# Editing a minibinder against a cell wall hydrolase

The target was a cell wall hydrolase, or possibly one domain of it: MRSFEWWLTCFSVAALLWFGDSMLPTLQRLDHTPVVIVGNGFDKLDQKDLDEAHVKLCSQRKPCRQLAEAVYFESRGEPILGQRAVAHTILNRVSAGRWPDTVSGVINYRCNFSYTCDGSRKQGYKEKDMHRQALMVAYEAIEGLSKDPTRGADHFIELNKVKDKPKWTRVYSKTVKIGNHTFYASR

We started from a 65-residue minibinder: MKFFLDDLDEDASDFFKKLDEKQKEELDDFLKEKYKKNGGKLNKDQTKAYIHVFAYKKGLLDLFK

Predicted complex (target, then binder):
Amino acid sequence: MRSFEWWLTCFSVAALLWFGDSMLPTLQRLDHTPVVIVGNGFDKLDQKDLDEAHVKLCSQRKPCRQLAEAVYFESRGEPILGQRAVAHTILNRVSAGRWPDTVSGVINYRCNFSYTCDGSRKQGYKEKDMHRQALMVAYEAIEGLSKDPTRGADHFIELNKVKDKPKWTRVYSKTVKIGNHTFYASR
Amino acid sequence: MKFFLDDLDEDASDFFKKLDEKQKEELDDFLKEKYKKNGGKLNKDQTKAYIHVFAYKKGLLDLFK
Repeated sequence: MRSFEWWLTCFSVAALLWFGDSMLPTLQRLDHTPVVIVGNGFDKLDQKDLDEAHVKLCSQRKPCRQLAEAVYFESRGEPILGQRAVAHTILNRVSAGRWPDTVSGVINYRCNFSYTCDGSRKQGYKEKDMHRQALMVAYEAIEGLSKDPTRGADHFIELNKVKDKPKWTRVYSKTVKIGNHTFYASR
Repeated sequence: MKFFLDDLDEDASDFFKKLDEKQKEELDDFLKEKYKKNGGKLNKDQTKAYIHVFAYKKGLLDLFK
């Protein structure tokens, strides 16, 4: 009895802990919400290959890699819908005419994305499965293959993590809460 | 593949132009198969998605650079 319980416990715990990083991409792909453009009629086996294609395509393009960087650092602990929301919020700034008109310009603007100024960027991508997912999410957002879930937001904040709420949270229109982020439209 | 060319965006059209004649025939056969599986319809976004899938399966994604 003890050897059977130990074997099952070691197998279950060891599999989760030891293969955690290597299994996260598979579990996340299984949990992925289908891309809206492919709908219910798209071949499910081809969805896996489509996800891999989007990761590779994003990796080949600098603006996409930069958007994926921001998605990674700002939302790697969020559900995939929350990651799409961060991606689209950045793209809404790019097109708004009130921020720089490039992904790089928006991301690096005045430390608005704290990871650009607090040393986190220098640490690289420790969670490789989350970086792969960020690449996929960024590609789909940049190419117009995912819908903006934020209703045009250009700001977001994790309200539960701030001691003093910024004044703009009382002035701008709250559009949606997705995961731990609350999204706001300034116009 | 000719009956979907007018609906392709610039990137997908440029990808198609870089294929040799054998690869164009393979893509046409692939898209026809997916067209049939999808109830005789593929919209513009689905067609682009299947072109990406084809490029991934054939190791041709670098032609999108």

The site lay mainly along a target helix bearing acidic Asp46 and Asp49 and nonpolar Leu50, Ala53 and Leu57, with the target's Phe42, Tyr139 and Glu143 nearby. The binder met it chiefly with its fourth and fifth helices. All structures and binding outcomes here were computer predictions, not measurements.

In each round, a script edited the best design so far, which we will call the reference. Edited residues always belonged to the binder.

Round 1. Asp45→Asn earned the annotation of a predicted affinity gain. On the binder's fourth helix, the aspartate had made no steady contact; the asparagine, in a shifted pose, grazed the target's Val35 and Leu145. Shedding a charge beside these nonpolar residues may have helped, though such light contacts were thin evidence. The edit was carried forward.

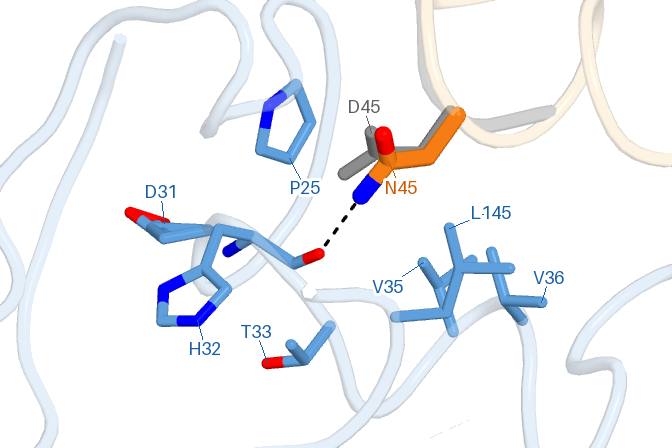
Asp45→Asn near target Val35 and Leu145, with the old binder laid onto the new pose, the old side chain gray, the new one orange and target residues blue. Each close-up shows one of several predicted models, with close polar atoms joined by dashes; only those that persist from model to model count as bonds in the text.

Round 2. What Val53→Met did, basically, was reduce predicted binding. This fourth-helix valine had rested against the target's Leu50. Methionine reached the target's Asp46 and Asp49 too, but the pose moved, and binder Leu61 came off target Ala53. Perhaps the long, flexible side chain fitted less well than a compact, branched one. Valine stayed.

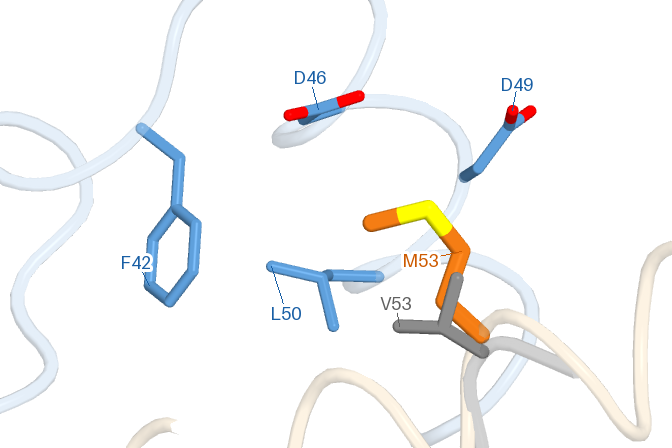
Val53→Met beside target Phe42, Asp46, Asp49 and Leu50.

Round 3. What the Asp11→Glu/Phe64→His variant did to modelled binding, relative to the reference, was reduce it sharply. On the second helix, glutamate gained a salt bridge to target Arg61 but remained near the like-charged target Glu143. On the fifth, histidine lay against target Leu57, as phenylalanine had. A more polar ring plausibly made a poorer partner for leucine, but the two effects could not be separated. Neither edit was kept.

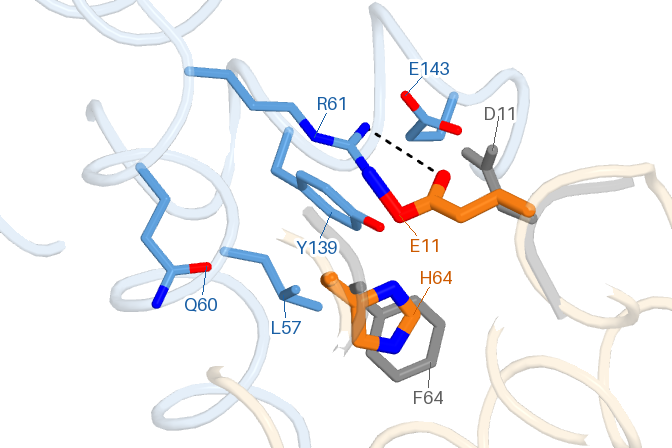
Asp11→Glu/Phe64→His near target Leu57, Arg61 and Glu143, with the old binder laid onto the new pose.

Round 4. Lys44→Pro was computed against the reference, and the outcome was roughly flat for binding. Neither residue held a steady contact with the target, although the pose shifted. Proline often disrupts helices, but a place near the start of the fourth helix may have made it tolerable. The reference kept its lysine.

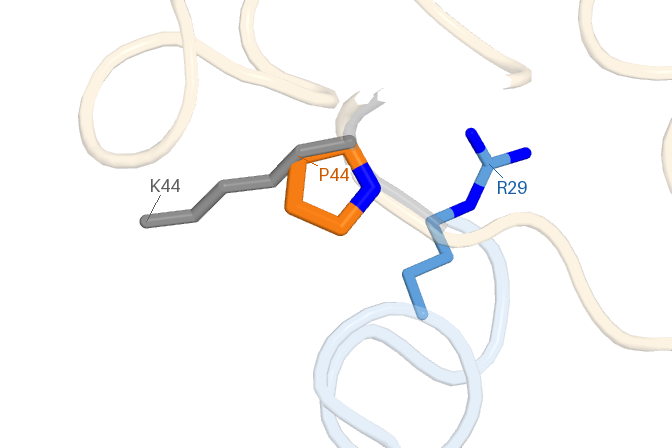
Lys44→Pro with target Arg29, the old binder superposed on the new pose.

Round 5. Given Ala49→Glu/Val53→Ile, the variant was expected to surpass the reference in binding. Both edits sat on the fourth helix. Glutamate kept alanine's contacts with target Phe42 and Leu50 and added His54 and Leu145. Isoleucine kept valine's contact with target Leu50 and added Phe42, Asp46 and Asp49. As the pose adjusted, binder His52 gained a hydrogen bond to target Tyr139, while binder Tyr50 left target Asp46. Fuller packing probably helped, with isoleucine adding bulk while retaining valine's branching, but neither edit could claim the credit alone. Both were carried forward.

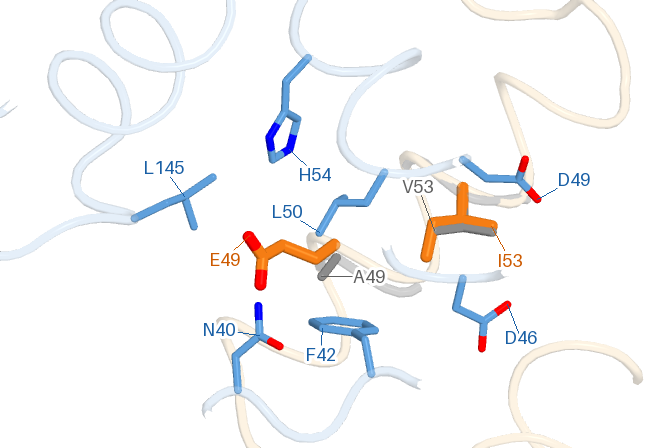
Ala49→Glu/Val53→Ile among target Phe42, Asp46, Asp49, Leu50, His54 and Leu145.

Round 6. For Leu61→Val/Phe64→Gln, the predicted standing was far below the reference. From the fifth helix, leucine had covered the target's Ala53, Lys56 and Leu57, and phenylalanine had also leaned on that Leu57. The variant could not be placed reliably on the target, leaving no new contacts to interpret. Shortening one side chain and making the other polar presumably removed too much nonpolar surface. Both edits were dropped.

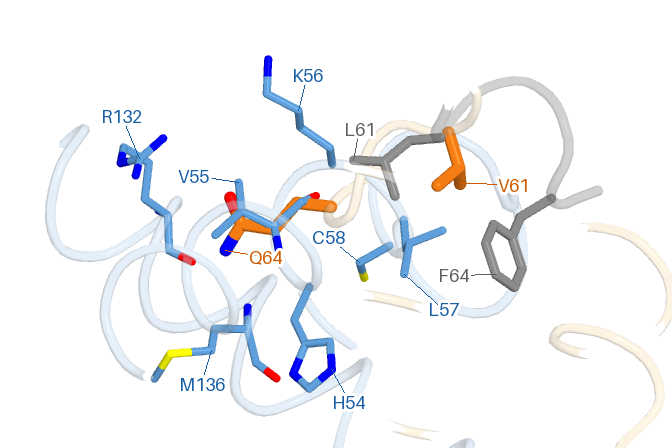
Leu61→Val/Phe64→Gln near target Lys56 and Leu57, with the variant laid onto the earlier design's pose.

Round 7. The computed annotation for Lys34→Trp/Asp62→Ser was strongly affinity-reducing. On the third helix, lysine's salt bridge to target Asp46 gave way to tryptophan resting on target Gly41. Binder position 62, on the fifth helix, only brushed target Gln60 either way. In the shifted pose, binder Asp11 and Lys37 also lost salt bridges. Removing a positive charge beside the acidic patch seemed the likelier cause, though it was not tested alone. The reference stood.

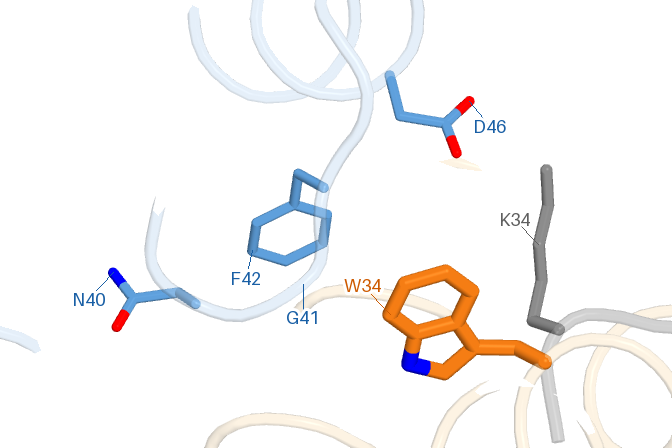
Lys34→Trp beside target Asn40, Gly41, Phe42 and Asp46.

Round 8. What Lys57→Arg/Lys65→Gln did, basically, was boost predicted binding. The fourth-helix lysine had paired with target Asp49 alone; arginine bridged both Asp46 and Asp49 and lay against the latter. At the binder's tail, glutamine grazed target Gln60, where lysine had had no steady partner. Arginine's broad charged group plausibly suited the neighbouring carboxylates, although the edits came together. Binder Asp11 and Lys37 lost their salt bridges here too, suggesting those were dispensable. Both edits joined the reference.

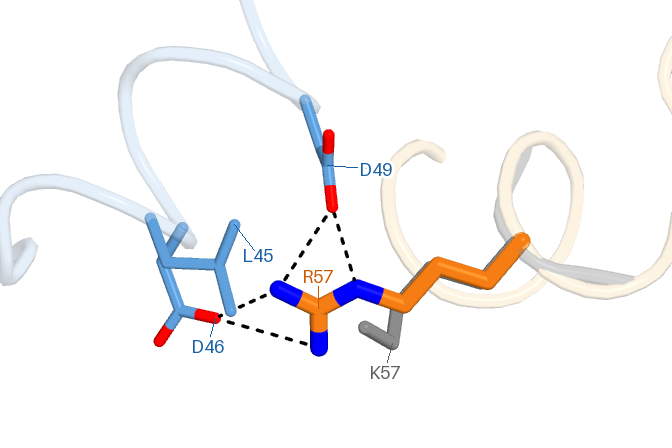
Lys57→Arg near target Leu45, Asp46 and Asp49, with the old binder laid onto the new pose.

Round 9. What the Asp6→His variant did to computed binding was essentially nothing. This first-helix position had no lasting target contact before or after. As the pose moved, target Gln60 traded a hydrogen bond with binder Asp62 for packing with binder Gln65. The edit was not kept.

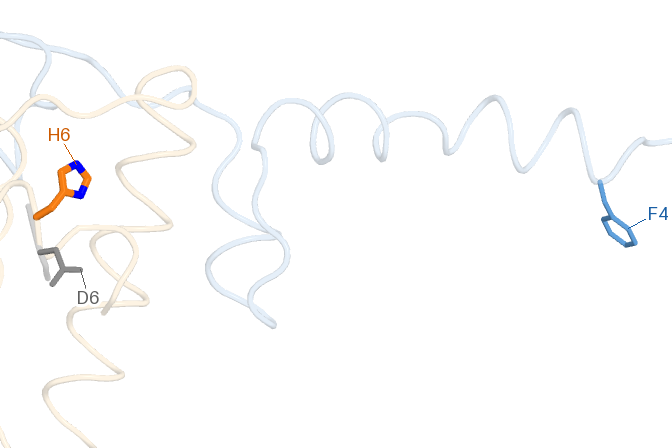
Asp6→His with target Phe4.

Round 10. Computed against the reference, Lys37→Val came out about level for binding. The third-helix lysine had only skimmed target Ile37, and valine found no steady partner. Binder Asp11 regained its bridge to target Arg61 without evident benefit. This lysine apparently contributed little by then, but the reference was unchanged.

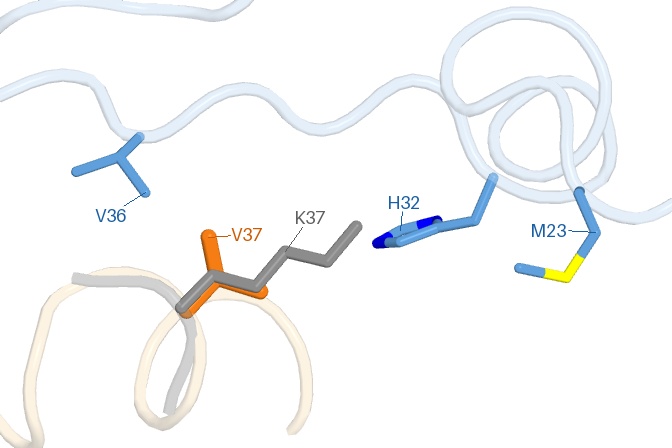
Lys37→Val with target Met23, His32 and Val36.

Round 11. Given Lys37→Leu/Ile53→Ser, the variant was expected to fall far short of the reference in binding. Isoleucine had nestled among target Phe42, Asp46, Asp49 and Leu50; now no trustworthy pose emerged. Since binder position 37 had tolerated valine, suspicion fell on the small, polar serine, which could hardly fill isoleucine's space. Leucine was not tested separately, however. Both edits were discarded.

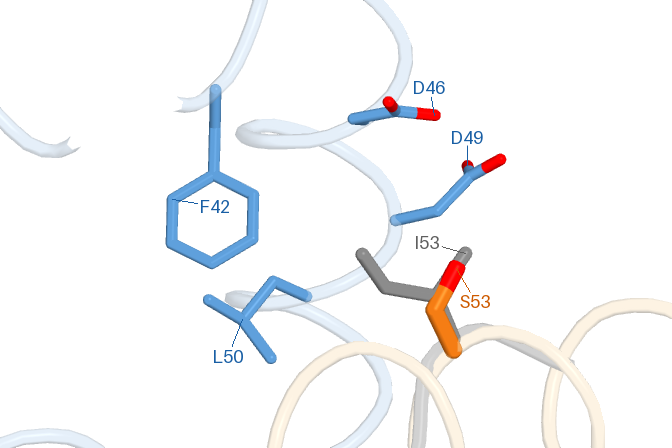
Ile53→Ser among target Phe42, Asp46, Asp49 and Leu50, with the variant laid onto the earlier design's pose.

Round 12. With Leu61→Phe, the design greatly underperformed the reference in predicted binding. Phenylalanine touched the same target residues as leucine, namely Ala53, Lys56 and Leu57, but the pose shifted and binder Asp62 lost its hydrogen bond to target Gln60. That bond had gone harmlessly in round 9, so the contacts did not explain the drop. The rigid ring may simply have fitted poorly. Leucine stayed.

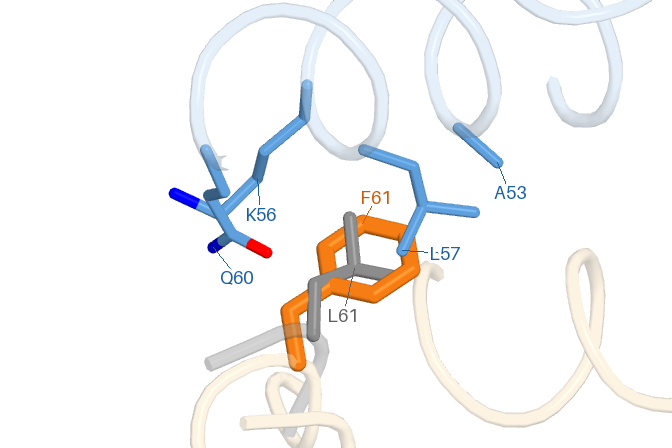
Leu61→Phe beside target Ala53, Lys56, Leu57 and Gln60.

Round 13. Lys36→Glu/Tyr50→Leu was annotated as reducing predicted affinity. Binder position 36, on the third helix, made no steady contact either way. On the fourth, leucine met target Phe42 as tyrosine had, but binder Glu49 and Ile53 lost that ring, and binder Asn45 lost a hydrogen bond to the backbone of target Gly144. Tyrosine may have supported the packing around it, though the charge reversal could also have mattered. Neither edit was kept.

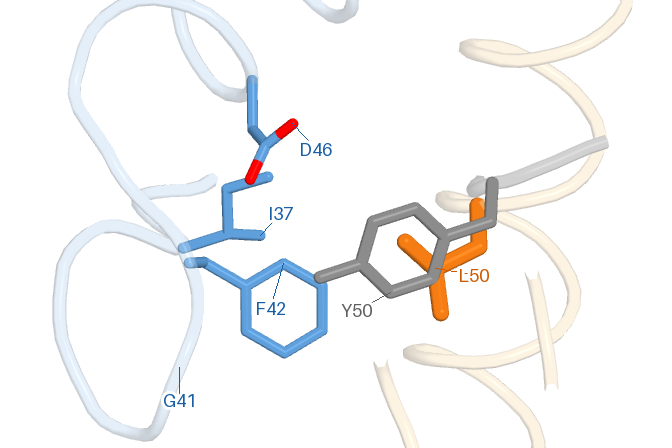
Tyr50→Leu beside target Ile37, Gly41, Phe42 and Asp46.

Round 14. What Lys2→Arg/Tyr56→Lys did, basically, was cut modelled binding severely. Binder Lys2, in a loop, had had no steady partner, whereas the fourth-helix tyrosine had spread across target Asp49, Glu52, Ala53 and Lys56. The variant yielded no dependable pose. The likeliest reading was that lysine could not replace the broad ring, even with acidic residues nearby. Both edits were dropped.

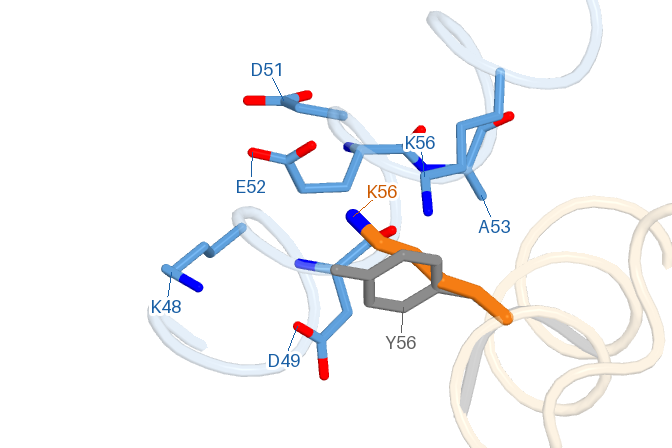
Tyr56→Lys near target Asp49, Glu52, Ala53 and Lys56, with the variant laid onto the earlier design's pose.

Round 15. What the Arg57→His/Gln65→His variant did to predicted binding was weaken it greatly. Arginine's bridges to target Asp46 and Asp49 gave way to a hydrogen bond with Asp49, while the binder's tail brushed target Arg61 instead of Gln60. Binder Asn45 and Asp62 lost hydrogen bonds, and restored bridges from binder Lys37 did not compensate. Shorter and mostly uncharged, histidine probably served the acidic pair poorly, though its effect was not isolated. The reference stood.

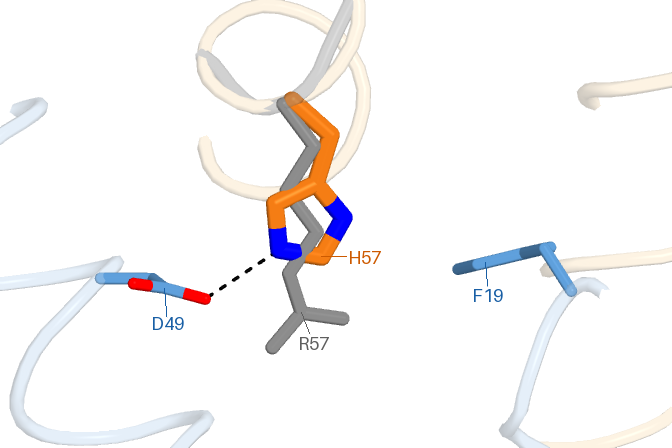
Arg57→His with target Phe19 and Asp49, the old binder superposed on the new pose.

The best design was therefore that of round 8, carrying Asp45→Asn/Ala49→Glu/Val53→Ile/Lys57→Arg/Lys65→Gln. Its interface was confidently modelled, and its predicted binding far exceeded that of the starting design.

Its sequence was: MKFFLDDLDEDASDFFKKLDEKQKEELDDFLKEKYKKNGGKLNKNQTKEYIHIFAYRKGLLDLFQ

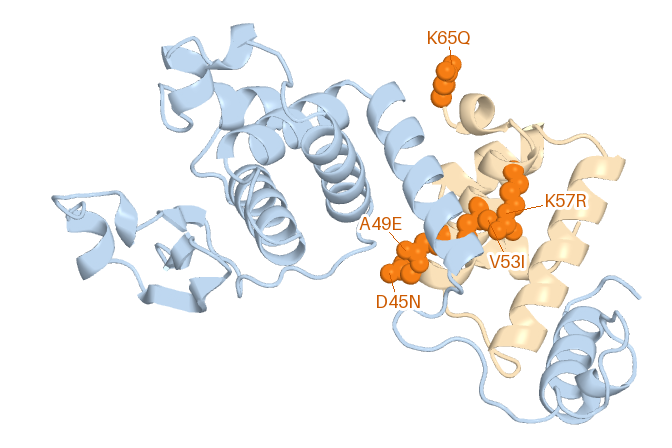
The final complex, with the target pale blue, the binder pale orange and side chains that differ from the start as orange spheres.

So what did this target want? The predictions favored close packing from the binder's fourth and fifth helices: Glu49, Tyr50 and branched Ile53 around the target's Phe42 and Leu50, aromatic Tyr56 over target Ala53, and nonpolar Leu61 and Phe64 against target Leu57. They also favored positive charges, binder Lys34 and Arg57, facing the target's Asp46 and Asp49 patch, and a neutral binder Asn45 beside target Leu145.

Within the binder, single edits argued against aspartate at 45, methionine at 53 and phenylalanine at 61. Paired edits warned, less certainly, against making the packing residues at 50, 53, 56, 61 and 64 smaller or more polar, or removing the charge at 34 or 57. The edits tried alone at peripheral positions 6, 37 and 44 made little predicted difference.